Client: The target is a glutaredoxin domain-containing protein from Microbacterium: MSVVTVWTKPGCGPCAAVKTALTAAKVPFVERDLSAPDAAEDLKRFQRRGLASTPITEYSVKAVPGLLPSEIGEVIDLWRSDHHVEQT

The starting antibody Fv, with heavy (HC) and light (LC) chains each numbered sequentially, is: VH: EVKLVESEGGLVQPGSSMKFSCTASGFTFSNKIMAWVRQVPGKGLEWVANIGLGGKFTDYLDSLKSRFIISRDNAKNILYLQMSSLKSEDTATYYCARVGLYMVLDYWGQGTTLTVSS VL: DIVMTQSQKFMSTSVGDRVSVTCKASQNVDDYLAWYQQKPGQSPKALIYSASKRLSGVPDRFTGSGSGTDFTLTINNVQSEDLAYFCQQLTYGAGTFGGGTKLEIK

Co-folded model of the target and the binder:
Amino acid sequence: MSVVTVWTKPGCGPCAAVKTALTAAKVPFVERDLSAPDAAEDLKRFQRRGLASTPITEYSVKAVPGLLPSEIGEVIDLWRSDHHVEQT
Amino acid sequence: EVKLVESEGGLVQPGSSMKFSCTASGFTFSNKIMAWVRQVPGKGLEWVANIGLGGKFTDYLDSLKSRFIISRDNAKNILYLQMSSLKSEDTATYYCARVGLYMVLDYWGQGTTLTVSS
Amino acid sequence: DIVMTQSQKFMSTSVGDRVSVTCKASQNVDDYLAWYQQKPGQSPKALIYSASKRLSGVPDRFTGSGSGTDFTLTINNVQSEDLAYFCQQLTYGAGTFGGGTKLEIK
């Protein structure tokens, strides 16, 4: 919805690095277990997009795999763009 | 009010280069992802490129990324599109647009027309 | 590449009617689909995001539905200024627009 989701699995070493990057950027996030039974449909939708392994960092229409700073940066920019919107 | 104003268009020959600018006002420009979208007369829309808040992260339509460069000047509130090696199929109205919620383009400029013809 | 098909390029209608504009994706795009309106001589205007959610200020006469590959924009109480509607998928790449559906108001 309006929150970044970091999809993880038990024993995902790289997942900590993504969470550290988001914390340093002051971007709030929730963590979800992609191996959990209630995530079966999420696993399927990611597999259709070619996203086979954790970590997956998702916000809005963006879902990026792994630890590449450029891809994590795109998610951060999208989140910041949405949350910098002010209107009167 | 949010305003996006594209620079004047033009008629150029194939192989030429051209640069459009888009001056933004009415919002904090550096807080928004920006995009260029083009519309061929009587046809659909095509997402040309987008650029992140600091100008570091860009995406392009694959067929254009060797010839088109998007950039921004956050101090001047200007979005740019540098186009090189222009072809007749680049003939279109080009829109400067602001990326909003869910990557939807929530504000558009009036458009500026590029014609590439011999 | 993802192709977005709006099979009806033109649709005849009258002021006050209810019409449905369809959009089909060449592969599953989940619900990351937007709808845009373009009036004569104007730039496009966003109406719908996430397949069914209206942007702020968009009248409730516009209703989006569908997910996956098949999407519909339903327009109630068609107005004389309603002209063209475009869908856009946002799941893959830079996003891909449909070819548009133009209403012919009689």

Consultant: Every structure and outcome here is a computed prediction, with no binding measurements behind it.

Client: Would you expect HC I33S/LC D30Q to loosen the hold on the target?

Consultant: Yes, the predicted hold loosens greatly, with no reliable pose. HC I33 rests against target L78 and S81, and LC D30 forms a salt bridge with target R48. Serine offers less hydrophobic surface and glutamine lacks the charge; either could matter.

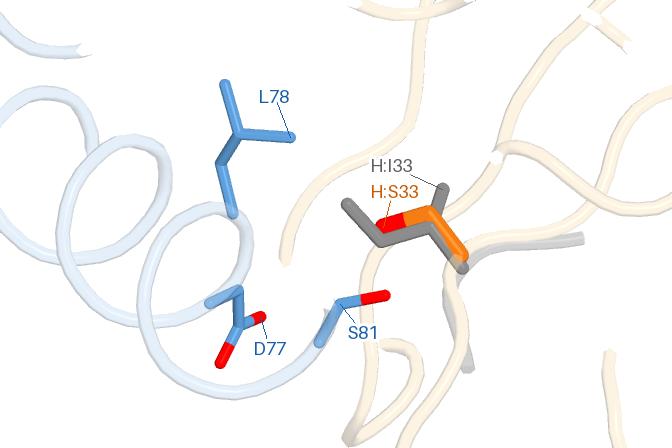
HC I33S overlaid on the template pose near target D77, L78 and S81, with old side chains gray, new ones orange and target residues blue. Only one of the repeated predictions is pictured each time, with dashes for its possible hydrogen bonds; the text follows the consensus of the predictions, so the two can differ.

Client: Is HC N31Q/D59Y/R98H deleterious?

Consultant: Yes, severely: the predicted docking becomes uncertain. HC N31 touches target H84, HC D59 sits near the like-charged target E74, and HC R98 has no steady target contact. Any relief of repulsion is apparently outweighed.

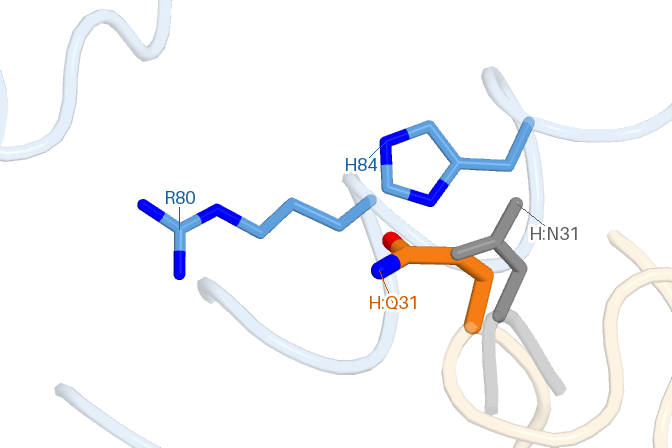
HC N31Q overlaid on the template pose near target R80 and H84.

Client: What verdict would you give HC V99I/Y102F/LC D30S?

Consultant: Neutral; predicted binding is about flat, so the template stays. HC I99 grazes target S81, as valine does. HC F102 keeps target V61 but loses target S60 and the hydrogen bond to target M1's backbone. LC S30 gives up the salt bridge, and LC Y32 loses its hydrogen bond to target S60. These polar links look dispensable.

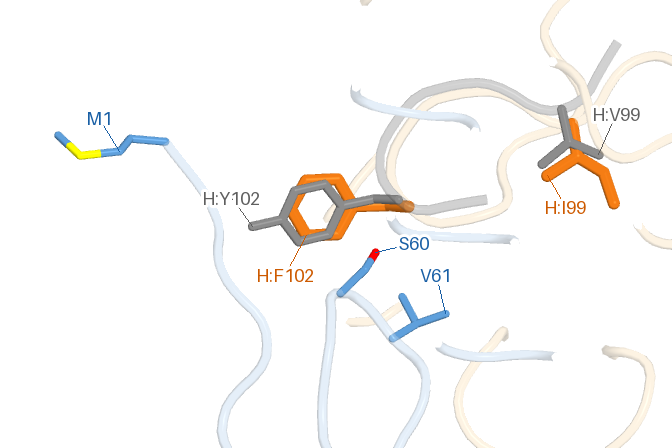
HC Y102F and V99I with target M1, S60 and V61.

Client: Is HC N31P/F57I/Y102N/LC D30N bad news?

Consultant: Yes, predicted binding suffers badly, and no dependable pose emerges. HC F57 lies along the target helix at S70, G73, E74 and D77, where branched isoleucine may fit poorly. But the residues meeting target H84, V61 and R48 change too.

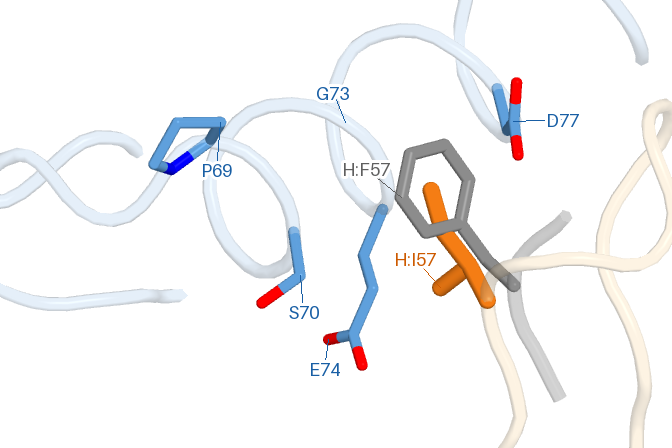
HC F57I with target S70, G73, E74 and D77.

Client: Should HC I33Y/G52A/LC Y92T loosen the hold?

Consultant: Yes, greatly, and the model cannot place the antibody with confidence. HC I33 and G52 sit by target L78 and D77 respectively, so larger residues may crowd that helix. Threonine also removes the LC Y92 ring from target R49.

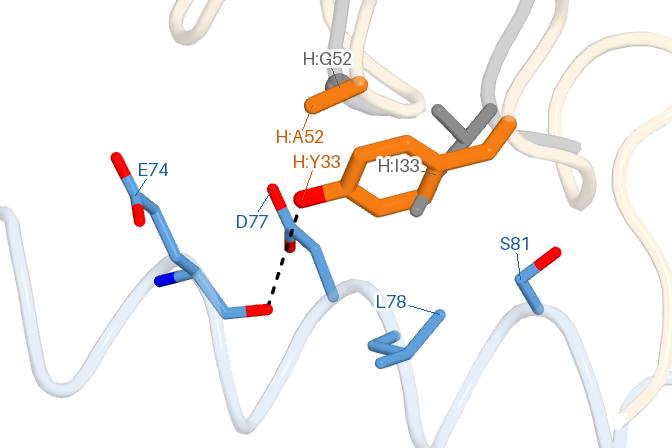
HC I33Y and G52A with target E74, D77, L78 and S81.

Client: Is HC R98S/Y102N/LC N28G/Y32N deleterious?

Consultant: Yes, strongly, with no credible predicted complex. HC Y102 and LC Y32 both cover target V61, and two asparagines would plausibly leave it exposed. Glycine also removes the LC N28 side chain from target R48.

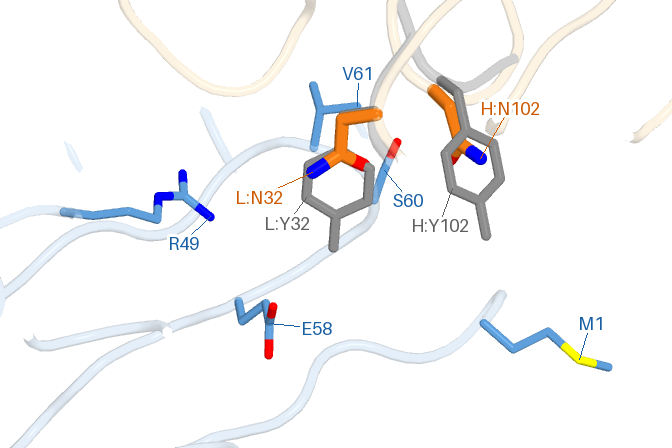
HC Y102N and LC Y32N overlaid on the template pose near target S60 and V61.

Client: Your verdict on HC K32S/LC Y92W?

Consultant: Very unfavourable; predicted binding drops and the pose is unresolved. HC K32 hydrogen-bonds to target S81's backbone, which serine may not reach. Tryptophan may be too bulky where LC Y92 meets target R49.

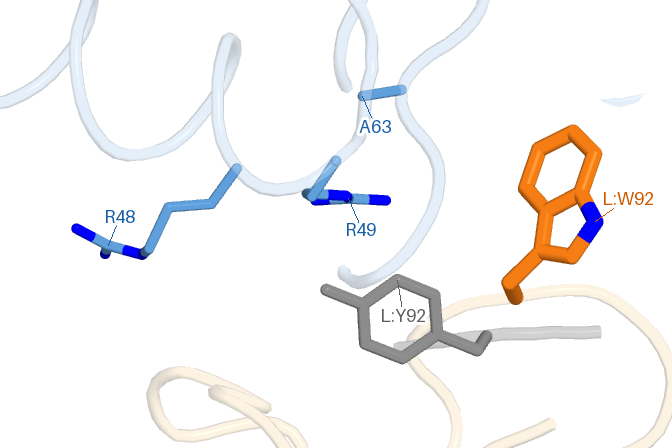
LC Y92W overlaid on the template pose near target R48, R49 and A63.

Client: Is HC F57L/L101K/LC Y32F/T91S bad news?

Consultant: No, good news: predicted binding rises, and this becomes the template. HC L57 keeps target S70 and G73 while releasing E74 and D77. HC K101 only brushes target D82, which leucine leans on. LC F32 keeps target V61 without the hydrogen bond to S60. LC S91 trades packing against target R49 for a backbone hydrogen bond, and HC M103 gains target K62. Smaller side chains may let the loops settle, but no mutation earns individual credit.

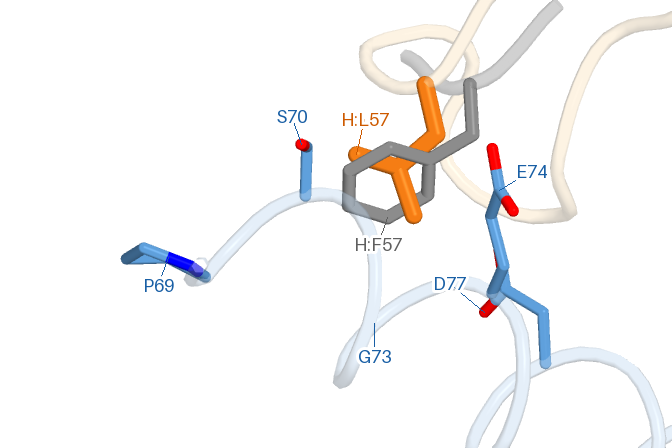
HC F57L with target S70, G73, E74 and D77.

Client: Would HC G100S/LC D30Y loosen the hold?

Consultant: Yes, the predicted hold weakens sharply, leaving no trustworthy pose. HC G100 skims target L78, perhaps with no room for a side chain. LC D30 now only grazes target R48, but tyrosine adds considerable bulk there.

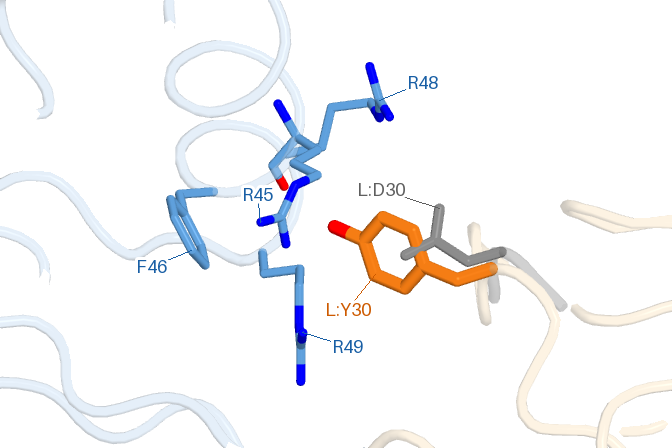
LC D30Y overlaid on the template pose near target R45, R48 and R49.

Client: Is HC G52L/Y102R/LC F32Y/Y92N deleterious?

Consultant: Yes, heavily; the modelled placement is unreliable. Leucine may crowd target D77, arginine brings charge beside hydrophobic target V61, and LC Y92's light contacts with target R48 and R49 are at risk. LC F32Y merely restores the starting residue, making it a weaker suspect.

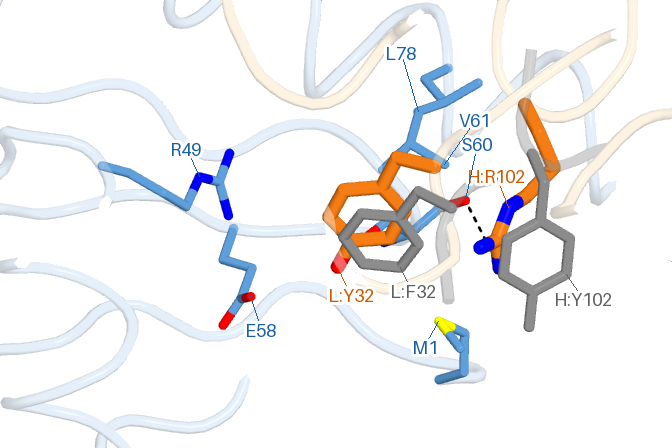
LC F32Y and HC Y102R with target S60, V61 and L78.

Client: What verdict does HC L57Y/M103H get?

Consultant: Unfavourable; predicted binding goes down, though a pose survives. HC Y57 keeps target G73 but loses S70. HC H103 keeps target K62 but loses V61 and L78, which flexible, nonpolar methionine spans. Added contacts with target H84 and R48 apparently cannot compensate.

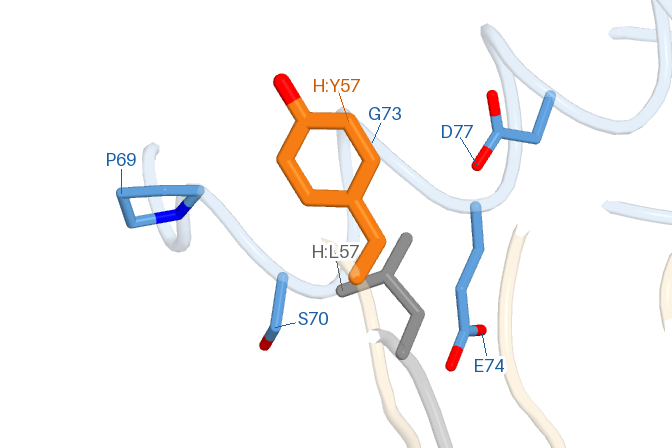
HC L57Y with target S70, G73 and E74.

Client: Is HC N31Q/LC L55Q bad news?

Consultant: No, predicted binding improves, giving a new template. HC Q31 retains the backbone hydrogen bond to target S81 and also reaches H84. Nearby HC T28 gains hydrogen bonds to target H84 and E86. Neither residue at LC 55 steadily touches the target, so HC N31Q is the likelier contributor. That also shifts suspicion in the second step toward HC D59Y or R98H.

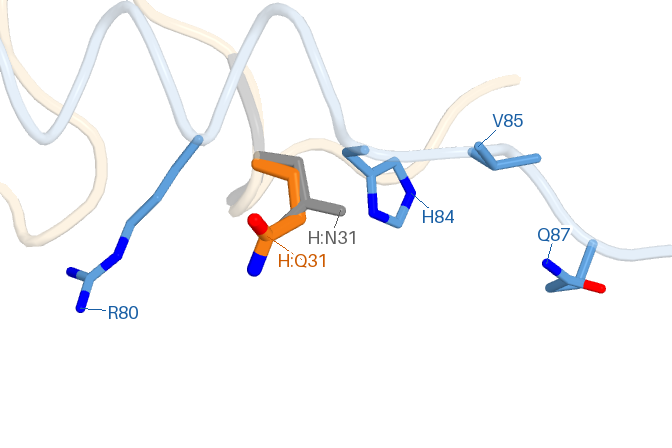
HC N31Q with target R80, H84, V85 and Q87.

Client: Do you expect HC L53V/LC N28D/S91G/G93D to loosen the hold?

Consultant: Yes, drastically, with no settled pose predicted. HC L53 lies against target D77 and hydrogen-bonds to it through the backbone, as LC S91 does to target R49. Valine and glycine could reshape those loops. Acids near target R48 and K62 sound complementary but bring no rescue.

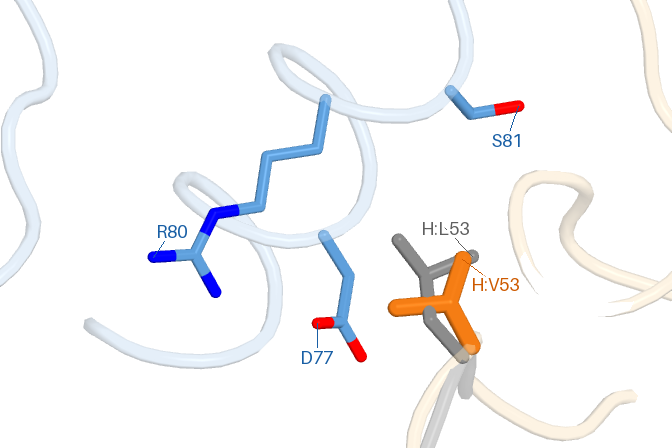
HC L53V with target D77, R80 and S81.

Client: Is HC I33Y/L53N/D59H deleterious?

Consultant: Yes, markedly; the predicted docking is doubtful. HC I33 and L53 supply aliphatic packing at target D77 and L78, which bulky tyrosine and polar asparagine may disrupt. Removing the HC D59 charge near target E74 again fails to save the combination.

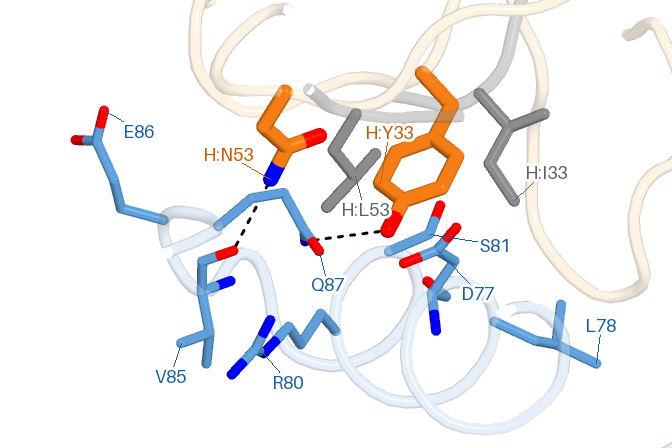
HC I33Y and L53N with target D77, L78, R80 and S81.

Client: And your verdict on LC D30Y/S91R?

Consultant: Very unfavourable; predicted binding falls, without a convincing pose. In this template LC D30 forms a salt bridge with target R49, and LC S91 hydrogen-bonds to the same residue. Removing the acid and adding arginine plausibly turns attraction into repulsion.

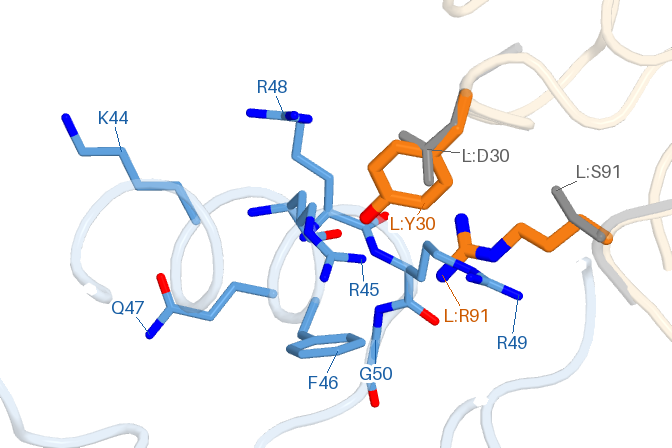
LC S91R and D30Y overlaid on the template pose near target R45, R48 and R49.

Client: Is HC Y102A/D106A/LC D30E bad news?

Consultant: No, predicted binding rises, and this is the new template. HC A102 only skims target S60 and V61, so the ring against V61 seems unnecessary. HC 106 has no steady target contact before or after. LC E30 trades the salt bridge with target R49 for packing against R45. These contacts do not clearly explain the gain.

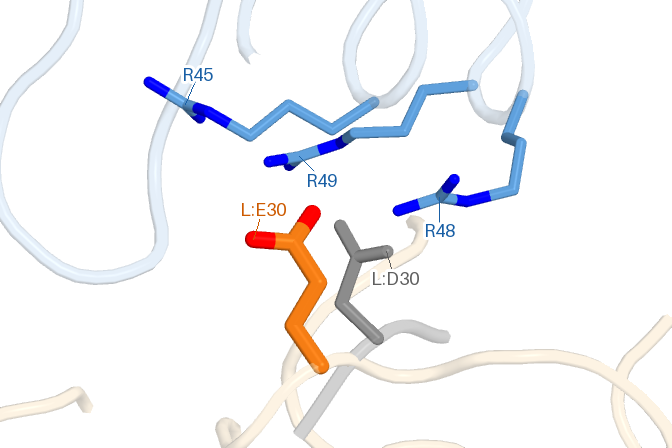
LC D30E with target R45, R48 and R49.

Client: Would HC L53F/G100D/LC S91G loosen the hold?

Consultant: Yes, the predicted hold is far weaker and the pose indeterminate. Phenylalanine may crowd target D77, while aspartate at HC 100 brings charge beside target L78 and acidic D82. Glycine could unsettle LC S91's backbone bond to target R49.

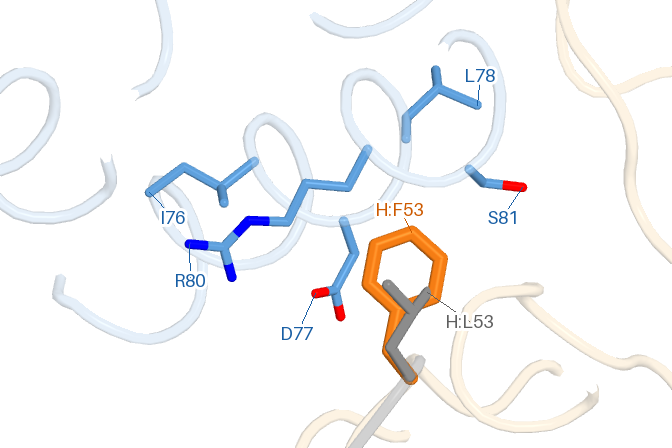
HC L53F overlaid on the template pose near target D77, L78, R80 and S81.

Client: Which design comes out best?

Consultant: The one carrying HC N31Q/F57L/L101K/Y102A/D106A and LC D30E/Y32F/L55Q/T91S. It is predicted to bind far better than the start, with a confidently modelled interface: VH: EVKLVESEGGLVQPGSSMKFSCTASGFTFSQKIMAWVRQVPGKGLEWVANIGLGGKLTDYLDSLKSRFIISRDNAKNILYLQMSSLKSEDTATYYCARVGKAMVLAYWGQGTTLTVSS VL: DIVMTQSQKFMSTSVGDRVSVTCKASQNVEDFLAWYQQKPGQSPKALIYSASKRQSGVPDRFTGSGSGTDFTLTINNVQSEDLAYFCQQLSYGAGTFGGGTKLEIK

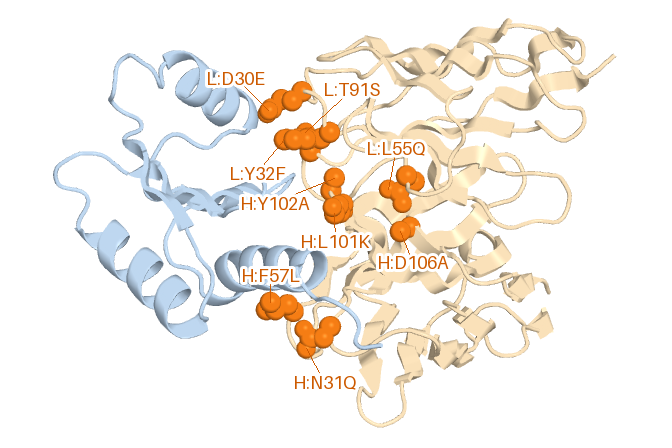
The final complex, with target pale blue, binder pale orange and side chains differing from the start as orange spheres.

Client: What does this target want from a binder?

Consultant: The predictions favor aliphatic side chains along the target helix from S70 to L78: HC I33, L53 and L57. They favor HC M103 spanning target V61, K62 and L78, with the LC F32 ring against V61. At the polar edge, HC K32 bonds to target S81, while HC T28 and Q31 engage H84. Facing target R45, R48 and R49, they favor LC N28, E30, a small S91 and Y92, though a salt bridge looks optional.

Avoid enlarging HC G52 or G100, placing tyrosine at HC 33 or LC 30, or adding positive charge beside the target's arginines. These cautions are inferences, since every mutation comes with others.